Reshaping a minibinder against an addiction module antitoxin

The starting design was an 87-residue helical minibinder that laid its first and fourth helices against a largely helical face of its target, an addiction module antitoxin from the Cyanobacteriota/Melainabacteria group. Nothing was assayed, and every structure and effect on binding here is a model's prediction.

Target sequence, possibly one domain of the protein: MGFYKLEIKKSVFKDLKHIDKHLVKQILLKIEDLKENPRGNQSQKLHGTECSHRLRVGDYRIIYQIDDDCNLITVYGIGHRREVYRKFP

Starting binder: EDIFDILFEFLIYFLGNDKDKVEVFLKLLKRIKKHGNTNKDLDKFVKIAEKFKKKSEKSDDDDVEANFLQKLFQAFSKIRKSFLKNQ

This is the structural model for those sequences.
Amino acid sequence: MGFYKLEIKKSVFKDLKHIDKHLVKQILLKIEDLKENPRGNQSQKLHGTECSHRLRVGDYRIIYQIDDDCNLITVYGIGHRREVYRKFP
Amino acid sequence: EDIFDILFEFLIYFLGNDKDKVEVFLKLLKRIKKHGNTNKDLDKFVKIAEKFKKKSEKSDDDDVEANFLQKLFQAFSKIRKSFLKNQ
């Protein structure tokens, strides 16, 4: 079984405070599911990177990296789809 | 009785700005622990919440709360995996 370790940056929880609580629940459950399936149908690899990915939940995007050598997923931030490209190149 | 769902809803509750949220959470955890048979996972949540309460009395720094939420979710994530395997 390919279970990944999950690391979530503190800034993610600051981002979550500004998001509708119903979406927050969905976001956290989807982040948790990355441990079993980091490259699912709702995941998209970010252009110009080999390890950065974007997970879509409603109008929000969750930015994370996959390190297969360390079996580690690191979640860096959450942004609205209109703003995520300004925060993460 | 599914304490996993209760704890997850309180994690969501902590993202709000209720002044007494830490005290409410601690009272709930202690009540569940008093009536539950499996309490080692709850000990982690109590310790995390008590540590946050002490730090928050000295500072309203957003980093203190973010660190608390980070640790709480990491503990929740470990419990969720265990519950899914046992169901």
């Amino acid at each position: 079984m390919g279970f990944y370790k999950l690391e979530i940056k503190k800034s993610v929880f600051k981002d979550l405070k500004h998001i509708d609580k119903h979406l927050v629940k969905q976001i956290l459950l989807k982040i948790e599911d990355l441990k079993e399936n980091p490259r699912g149908n709702q995941s998209q690899k970010l252009h110009g990177t080999e390890c950065s990915h974007r997970l879509r939940v409603g109008d929000y995007r969750i930015i994370y990296q996959i390190d297969d050598d360390c079996n580690l997923i690191t979640v860096y931030g959450i942004g609205h789809r209109r703003e995520v490209y300004r925060k993460f190149p | 009785e599914d304490i996993f769902d209760i704890l997850f809803e309180f994690l969501i509750y902590f993202l709000g700005n209720d002044k007494d949220k830490v005290e409410v959470f601690l009272k709930l955890l202690k009540r569940i622990k008093k009536h539950g048979n499996t309490n080692k996972d709850l000990d982690k949540f109590v310790k995390i919440a008590e540590k946050f309460k002490k730090k928050s009395e000295k500072s309203d720094d957003d980093d203190v709360e973010a660190n608390f939420l980070q640790k709480l979710f990491q503990a929740f994530s470990k419990i969720r995996k265990s519950f899914l395997k046992n169901q």

The binder's F8, I12, L15, L69 and F73 covered a hydrophobic patch formed by the target's I8, F13, L16, V24, L28 and L29. Around it, binder E9, D63 and E65 paired with target K25, K14 and K17, while binder S77 and R80 engaged the acidic target residue E32. Each new design added substitutions to the best binder so far, called the parent.

The first design combined D5→S, D43→E and E65→L, and was predicted to be tolerated, leaving the parent in place. Binder positions 5 and 43 made no lasting target contact. Leucine gave up E65's salt bridge to target K17, but binder D62 took over that lysine, which may have covered the loss.

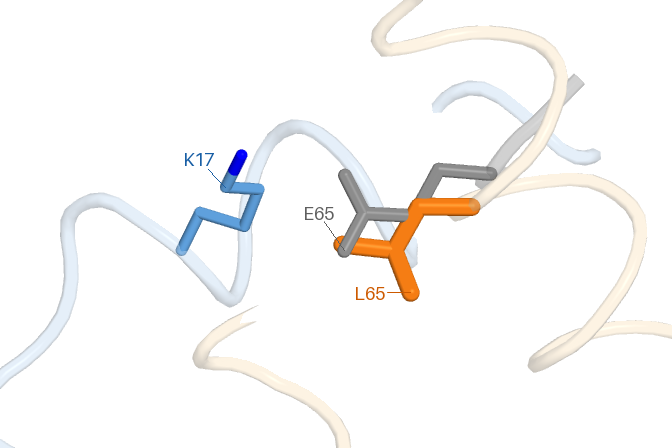
E65→L beside target K17, with the old side chain in gray, the new one in orange and the target in blue. Here and below, any dashes link polar atoms that lie close in one sampled model; a bond that most other predictions lack is treated as absent in the text.

With F8→L and A66→K, the modelled interface deteriorated, and both were dropped. Leucine kept the phenylalanine's contacts with target K25, L28 and L29. The new lysine lost alanine's contact with target K14, and binder D63 lost its bridge to that residue. A positive charge beside target K10 and K14 is a plausible cause, though it was not tested alone.

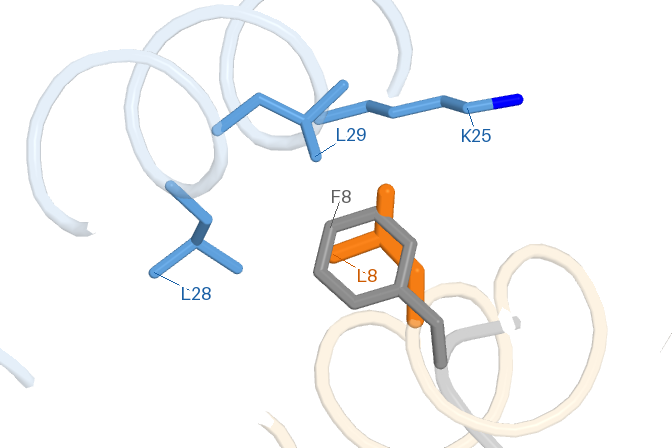
F8→L with target K25, L28 and L29.

A design carrying D5→S, E9→D and L15→I was superior by the score and became the parent. Isoleucine rested against target L16 and V24 as leucine had, the shorter D9 lost the salt bridge to target K25, and S5 stayed off the interface. Elsewhere, binder F73 reached target L6, and binder K21 no longer sat near target K17. Extra packing and less repulsion may have helped, but no single substitution can take the credit.

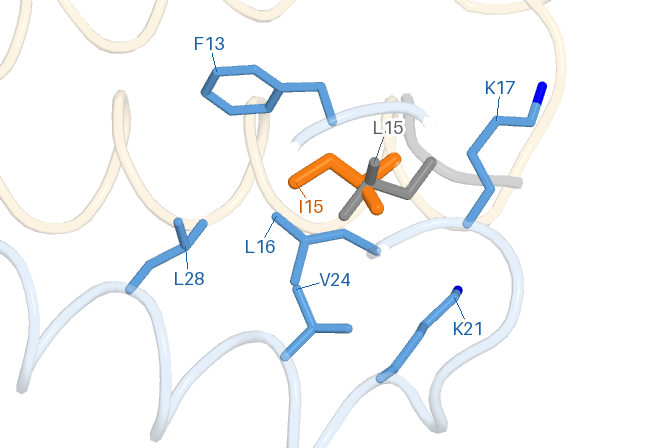
L15→I among target F13, L16, K17, K21, V24 and L28.

On its own, E1→Q was expected to enhance affinity, and it was carried forward. It removed a negative charge at the binder's N-terminus, but neither side chain held a contact with the target, so the contacts do not explain the gain.

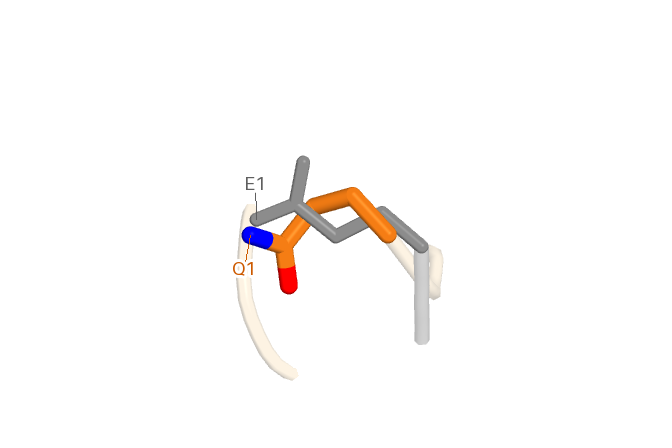
E1→Q, with no target residue near enough to be drawn.

K81→D, in the fourth helix, made the design less likely to bind, by the model, and was discarded. Lysine had only grazed target F3 and K35. Aspartate formed a salt bridge with K35 but also came close to target E32, and binder L11 lost contact with target L28. Repulsion between the two carboxylates may have outweighed the new pairing.

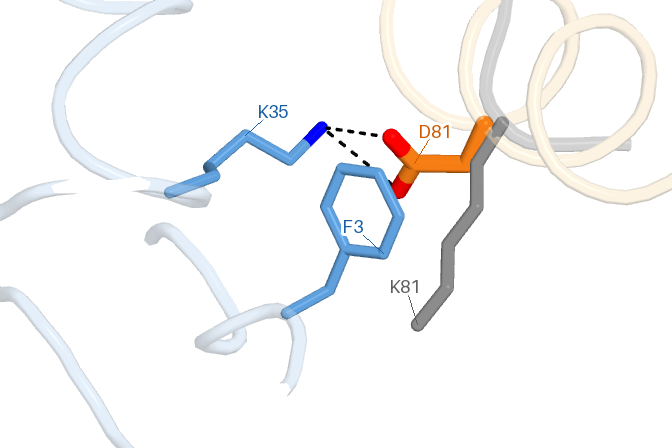
K81→D near target F3 and K35.

The pair D63→Q and L69→M was predicted to be severely damaging, so the parent stood. Neutral glutamine gave up the salt bridge to target K14 and merely brushed K10. Methionine still lay against target F13, but binder L11, I15 and A66 lost their contacts with target L28, V24 and K14, respectively. Either the missing charge or the longer side chain could have loosened the fit.

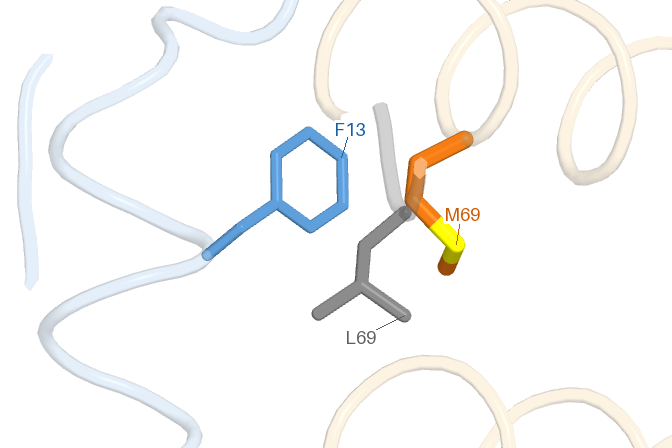
L69→M beside target F13.

Y13→W, L69→V and R80→E together were far inferior by the score and were not kept. Tryptophan skimmed target K21 as tyrosine had, and valine stayed against target F13. The clearest change was at binder position 80, where arginine had both leaned on target E32 and paired with its charge, while glutamate held no contact. Reversing that charge probably hurt, although the first helix also lost packing against target V24 and L28.

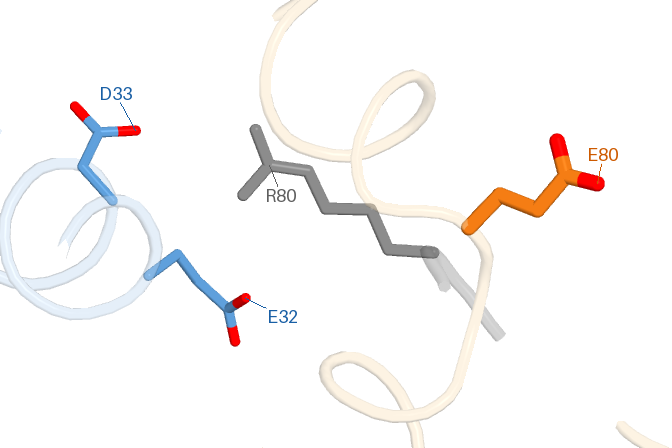
R80→E with target E32 and D33.

The single substitution N67→D was expected to reduce affinity, and asparagine stayed. An acid near target K10 might seem attractive, but both side chains made only glancing contact with it, and no salt bridge formed there. Farther away, binder D9 gained a bridge to target K25 and binder L11 left target L28. These shifts offer no clear explanation.

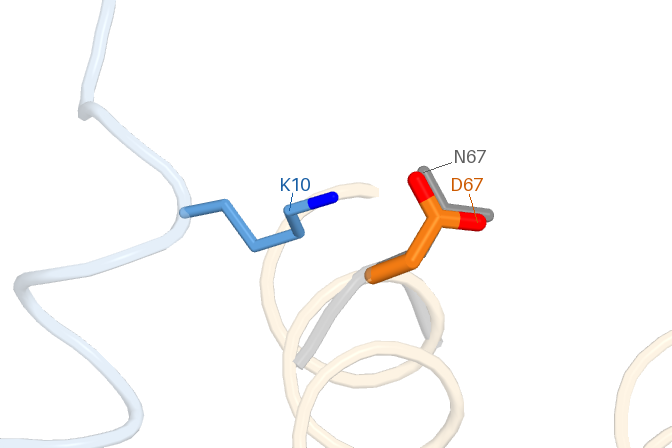
N67→D beside target K10.

With G16→A, L69→S and K81→T, the modelled interface improved, giving a new parent. Alanine touched target K21 where glycine had made no steady contact, and it generally suits a helix better. Serine, though small, remained against target F13. Threonine turned lysine's marginal contacts into packing against target F3 and a hydrogen bond to K35, without bringing a negative charge near E32. Binder D9 and D62 also gained bridges to target K25 and K17. Any of the three substitutions could have contributed.

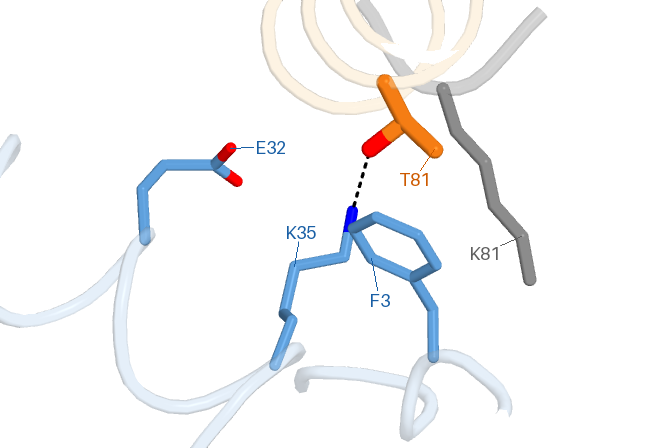
K81→T among target F3, E32 and K35.

Q70→F with K85→Y was inferior by the score and was set aside. Tyrosine lay against target F3 just as lysine had. Phenylalanine met target I8 and F13 but could not reproduce glutamine's hydrogen bond to the backbone of I8. Covering a backbone polar group while removing its partner is often costly, and may have been here.

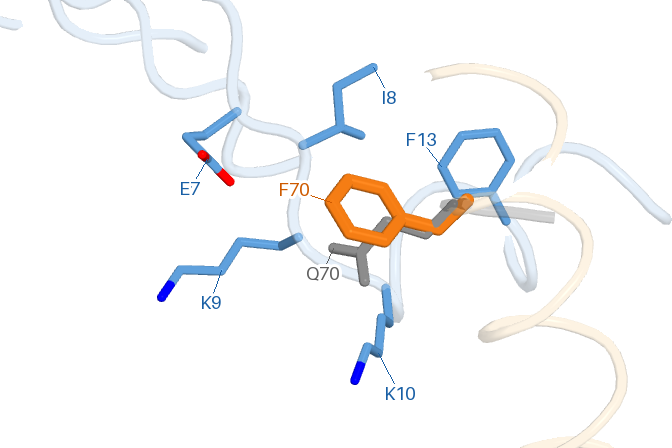
Q70→F with target E7, I8, K9, K10 and F13.

Combining F8→L with R80→K left the design about as likely to bind, by the model, and the parent was retained. Leucine again covered target K25, L28 and L29. Lysine lost arginine's packing against target E32 but preserved the salt bridges to E32 and D33, suggesting that positive charge matters more here than the exact side chain.

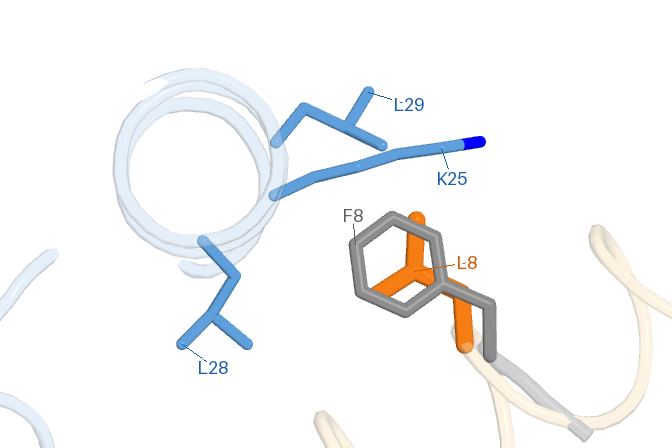
F8→L against target K25, L28 and L29.

The set I15→M, N67→Q and S69→V was predicted to be damaging and went no further. Methionine kept target L16 but traded isoleucine's contact with F13 for one with V24. Glutamine remained at the fringe of target K10, and valine met target F13 as serine had. Poorer packing around that aromatic ring is one possible reading, though the effects cannot be separated.

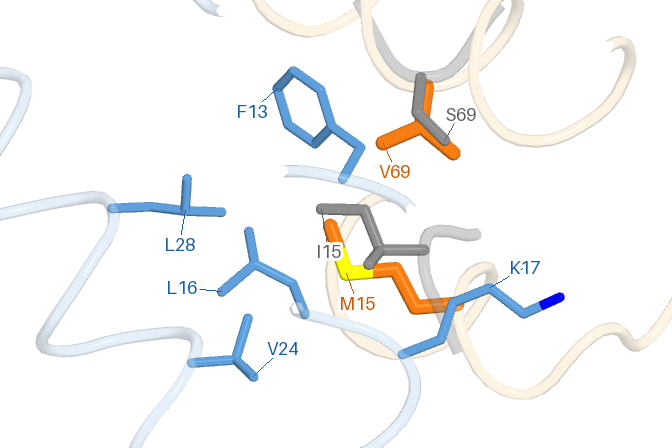
I15→M and S69→V with target F13, L16, K17, V24 and L28.

A66→L alone was level with the parent by the score and was not adopted. Leucine kept alanine's contacts with target K10 and K14 and added F13. Meanwhile, binder D63 switched its bridge from target K14 to K10, and binder D62 lost target K17. There seemed to be room for bulk, with the added packing perhaps offset by the lost pairing.

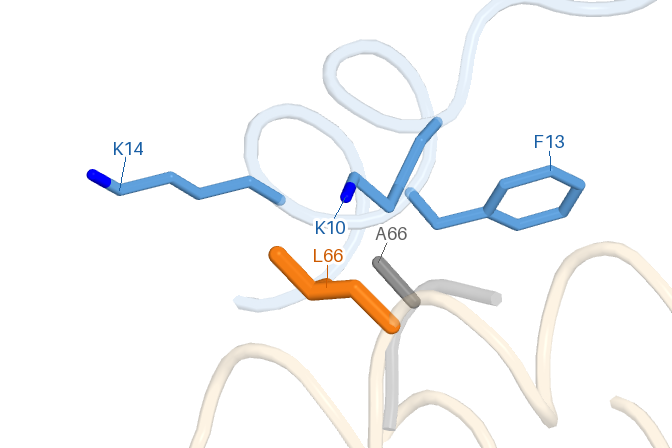
A66→L among target K10, F13 and K14.

F8→L together with Y13→N was predicted to be advantageous, and this design became the parent. Leucine held the same target partners as phenylalanine, while asparagine replaced tyrosine's packing against target K21 with a hydrogen bond. Binder D18 gained a salt bridge to that lysine, and binder L11 regained target L28. Since F8→L had brought no gain in its earlier pairings, the polar contacts to K21 are the likelier explanation, though Y13→N was never tried alone.

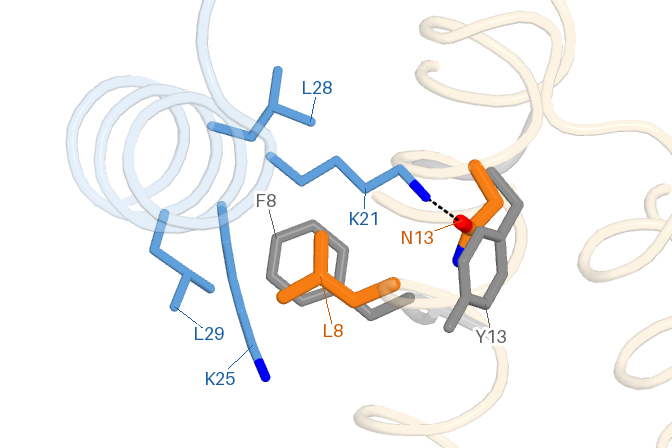
F8→L and Y13→N with target K21, K25, L28 and L29.

After I12→V, E65→L and K85→M, the modelled interface held about steady, and the parent stayed. Valine kept target K21 and K25 and added V24. Leucine exchanged a salt bridge for nonpolar contact with target K17, and methionine took lysine's place against target F3. Binder I15 and A16 lost their contacts with target K17 and K21, so gains and losses may have cancelled.

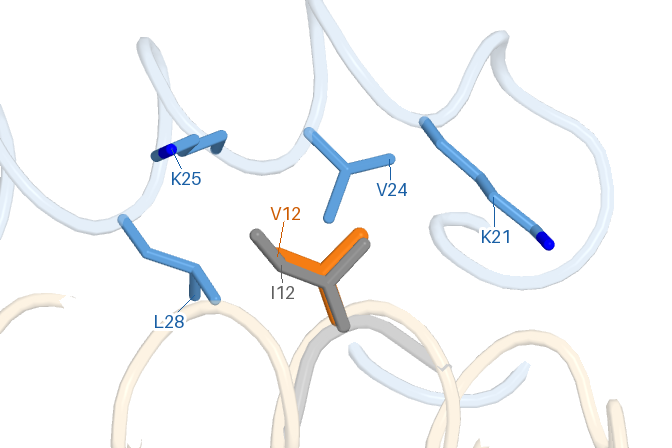
I12→V among target K21, V24, K25 and L28.

A design with I12→V, N67→S and F73→Y was predicted to be tolerated but did not displace the parent. Valine again reached target V24, and serine, like asparagine, scarcely met target K10. Tyrosine preserved the ring's contacts with target L6, I8, F13 and L28 and hydrogen-bonded to E32. Binder R80 lost its bridge to that glutamate, possibly offsetting the new bond.

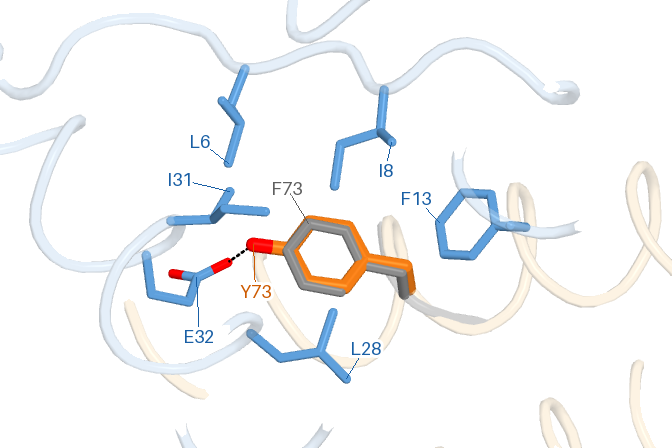
F73→Y with target L6, I8, F13, L28, I31 and E32.

L8→W, S69→L and F76→Y were expected to reduce affinity sharply, and were rejected. Tryptophan and leucine kept the target partners of the residues they replaced, while tyrosine largely lost phenylalanine's contact with target E32. Binder D9, L11 and I15 came away from target K25, L28 and F13, respectively. All three side chains had grown, so crowding may have unseated the first helix.

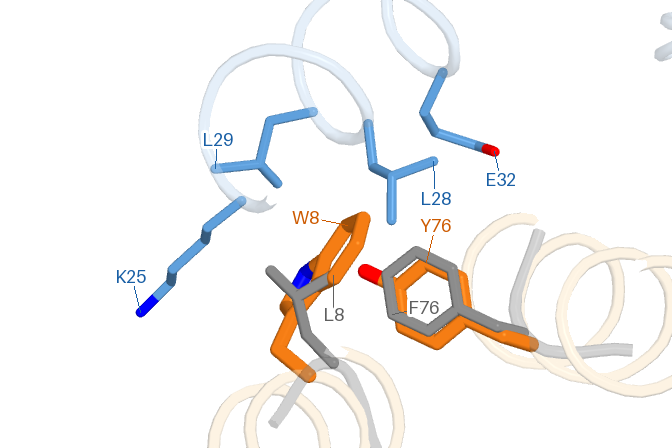
L8→W and F76→Y with target K25, L28, L29 and E32.

The best design overall was therefore the one that introduced F8→L and Y13→N, having inherited E1→Q, D5→S, E9→D, L15→I, G16→A, L69→S and K81→T. It was far superior to the start by the score, and its interface was predicted with confidence.

Final binder: QDIFSILLDFLINFIANDKDKVEVFLKLLKRIKKHGNTNKDLDKFVKIAEKFKKKSEKSDDDDVEANFSQKLFQAFSKIRTSFLKNQ

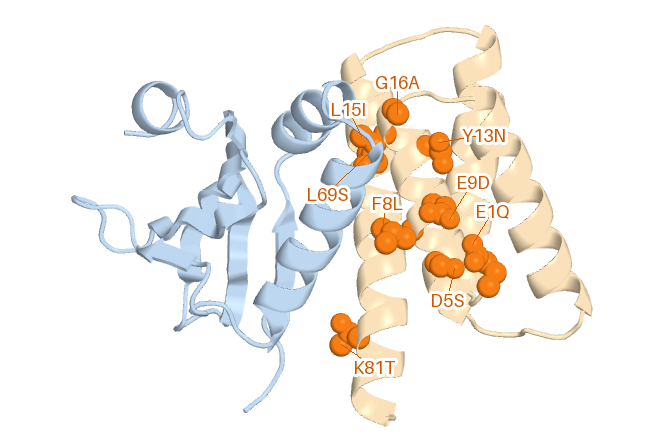
The final complex, with the target in pale blue, the binder in pale orange and side chains that differ from the start as orange spheres.

For this target, the predictions favor a hydrophobic center of moderately sized side chains at binder positions 8, 11, 12 and 15, with an aromatic ring at 73 spanning target L6, I8, F13 and L28. They lean toward small residues at binder positions 16 and 69, though that evidence comes from combined substitutions. Around the center, they favor binder acids at 9, 18, 62, 63 and 65 facing the target's lysines, with the one at 65 replaceable, and a positive charge at 80 facing target E32 and D33. Neutral hydrogen bonders complete the site: binder N13 for target K21, Q70 for the backbone of target I8, and S77 and T81 for target K35.

The predictions argue against aspartate at binder position 67 or 81, each tested alone. Less directly, they disfavor an acid at 80, lysine at 66, losing the charge at 63 or the hydrogen bond at 70, and enlarging positions 8, 69 and 76 together.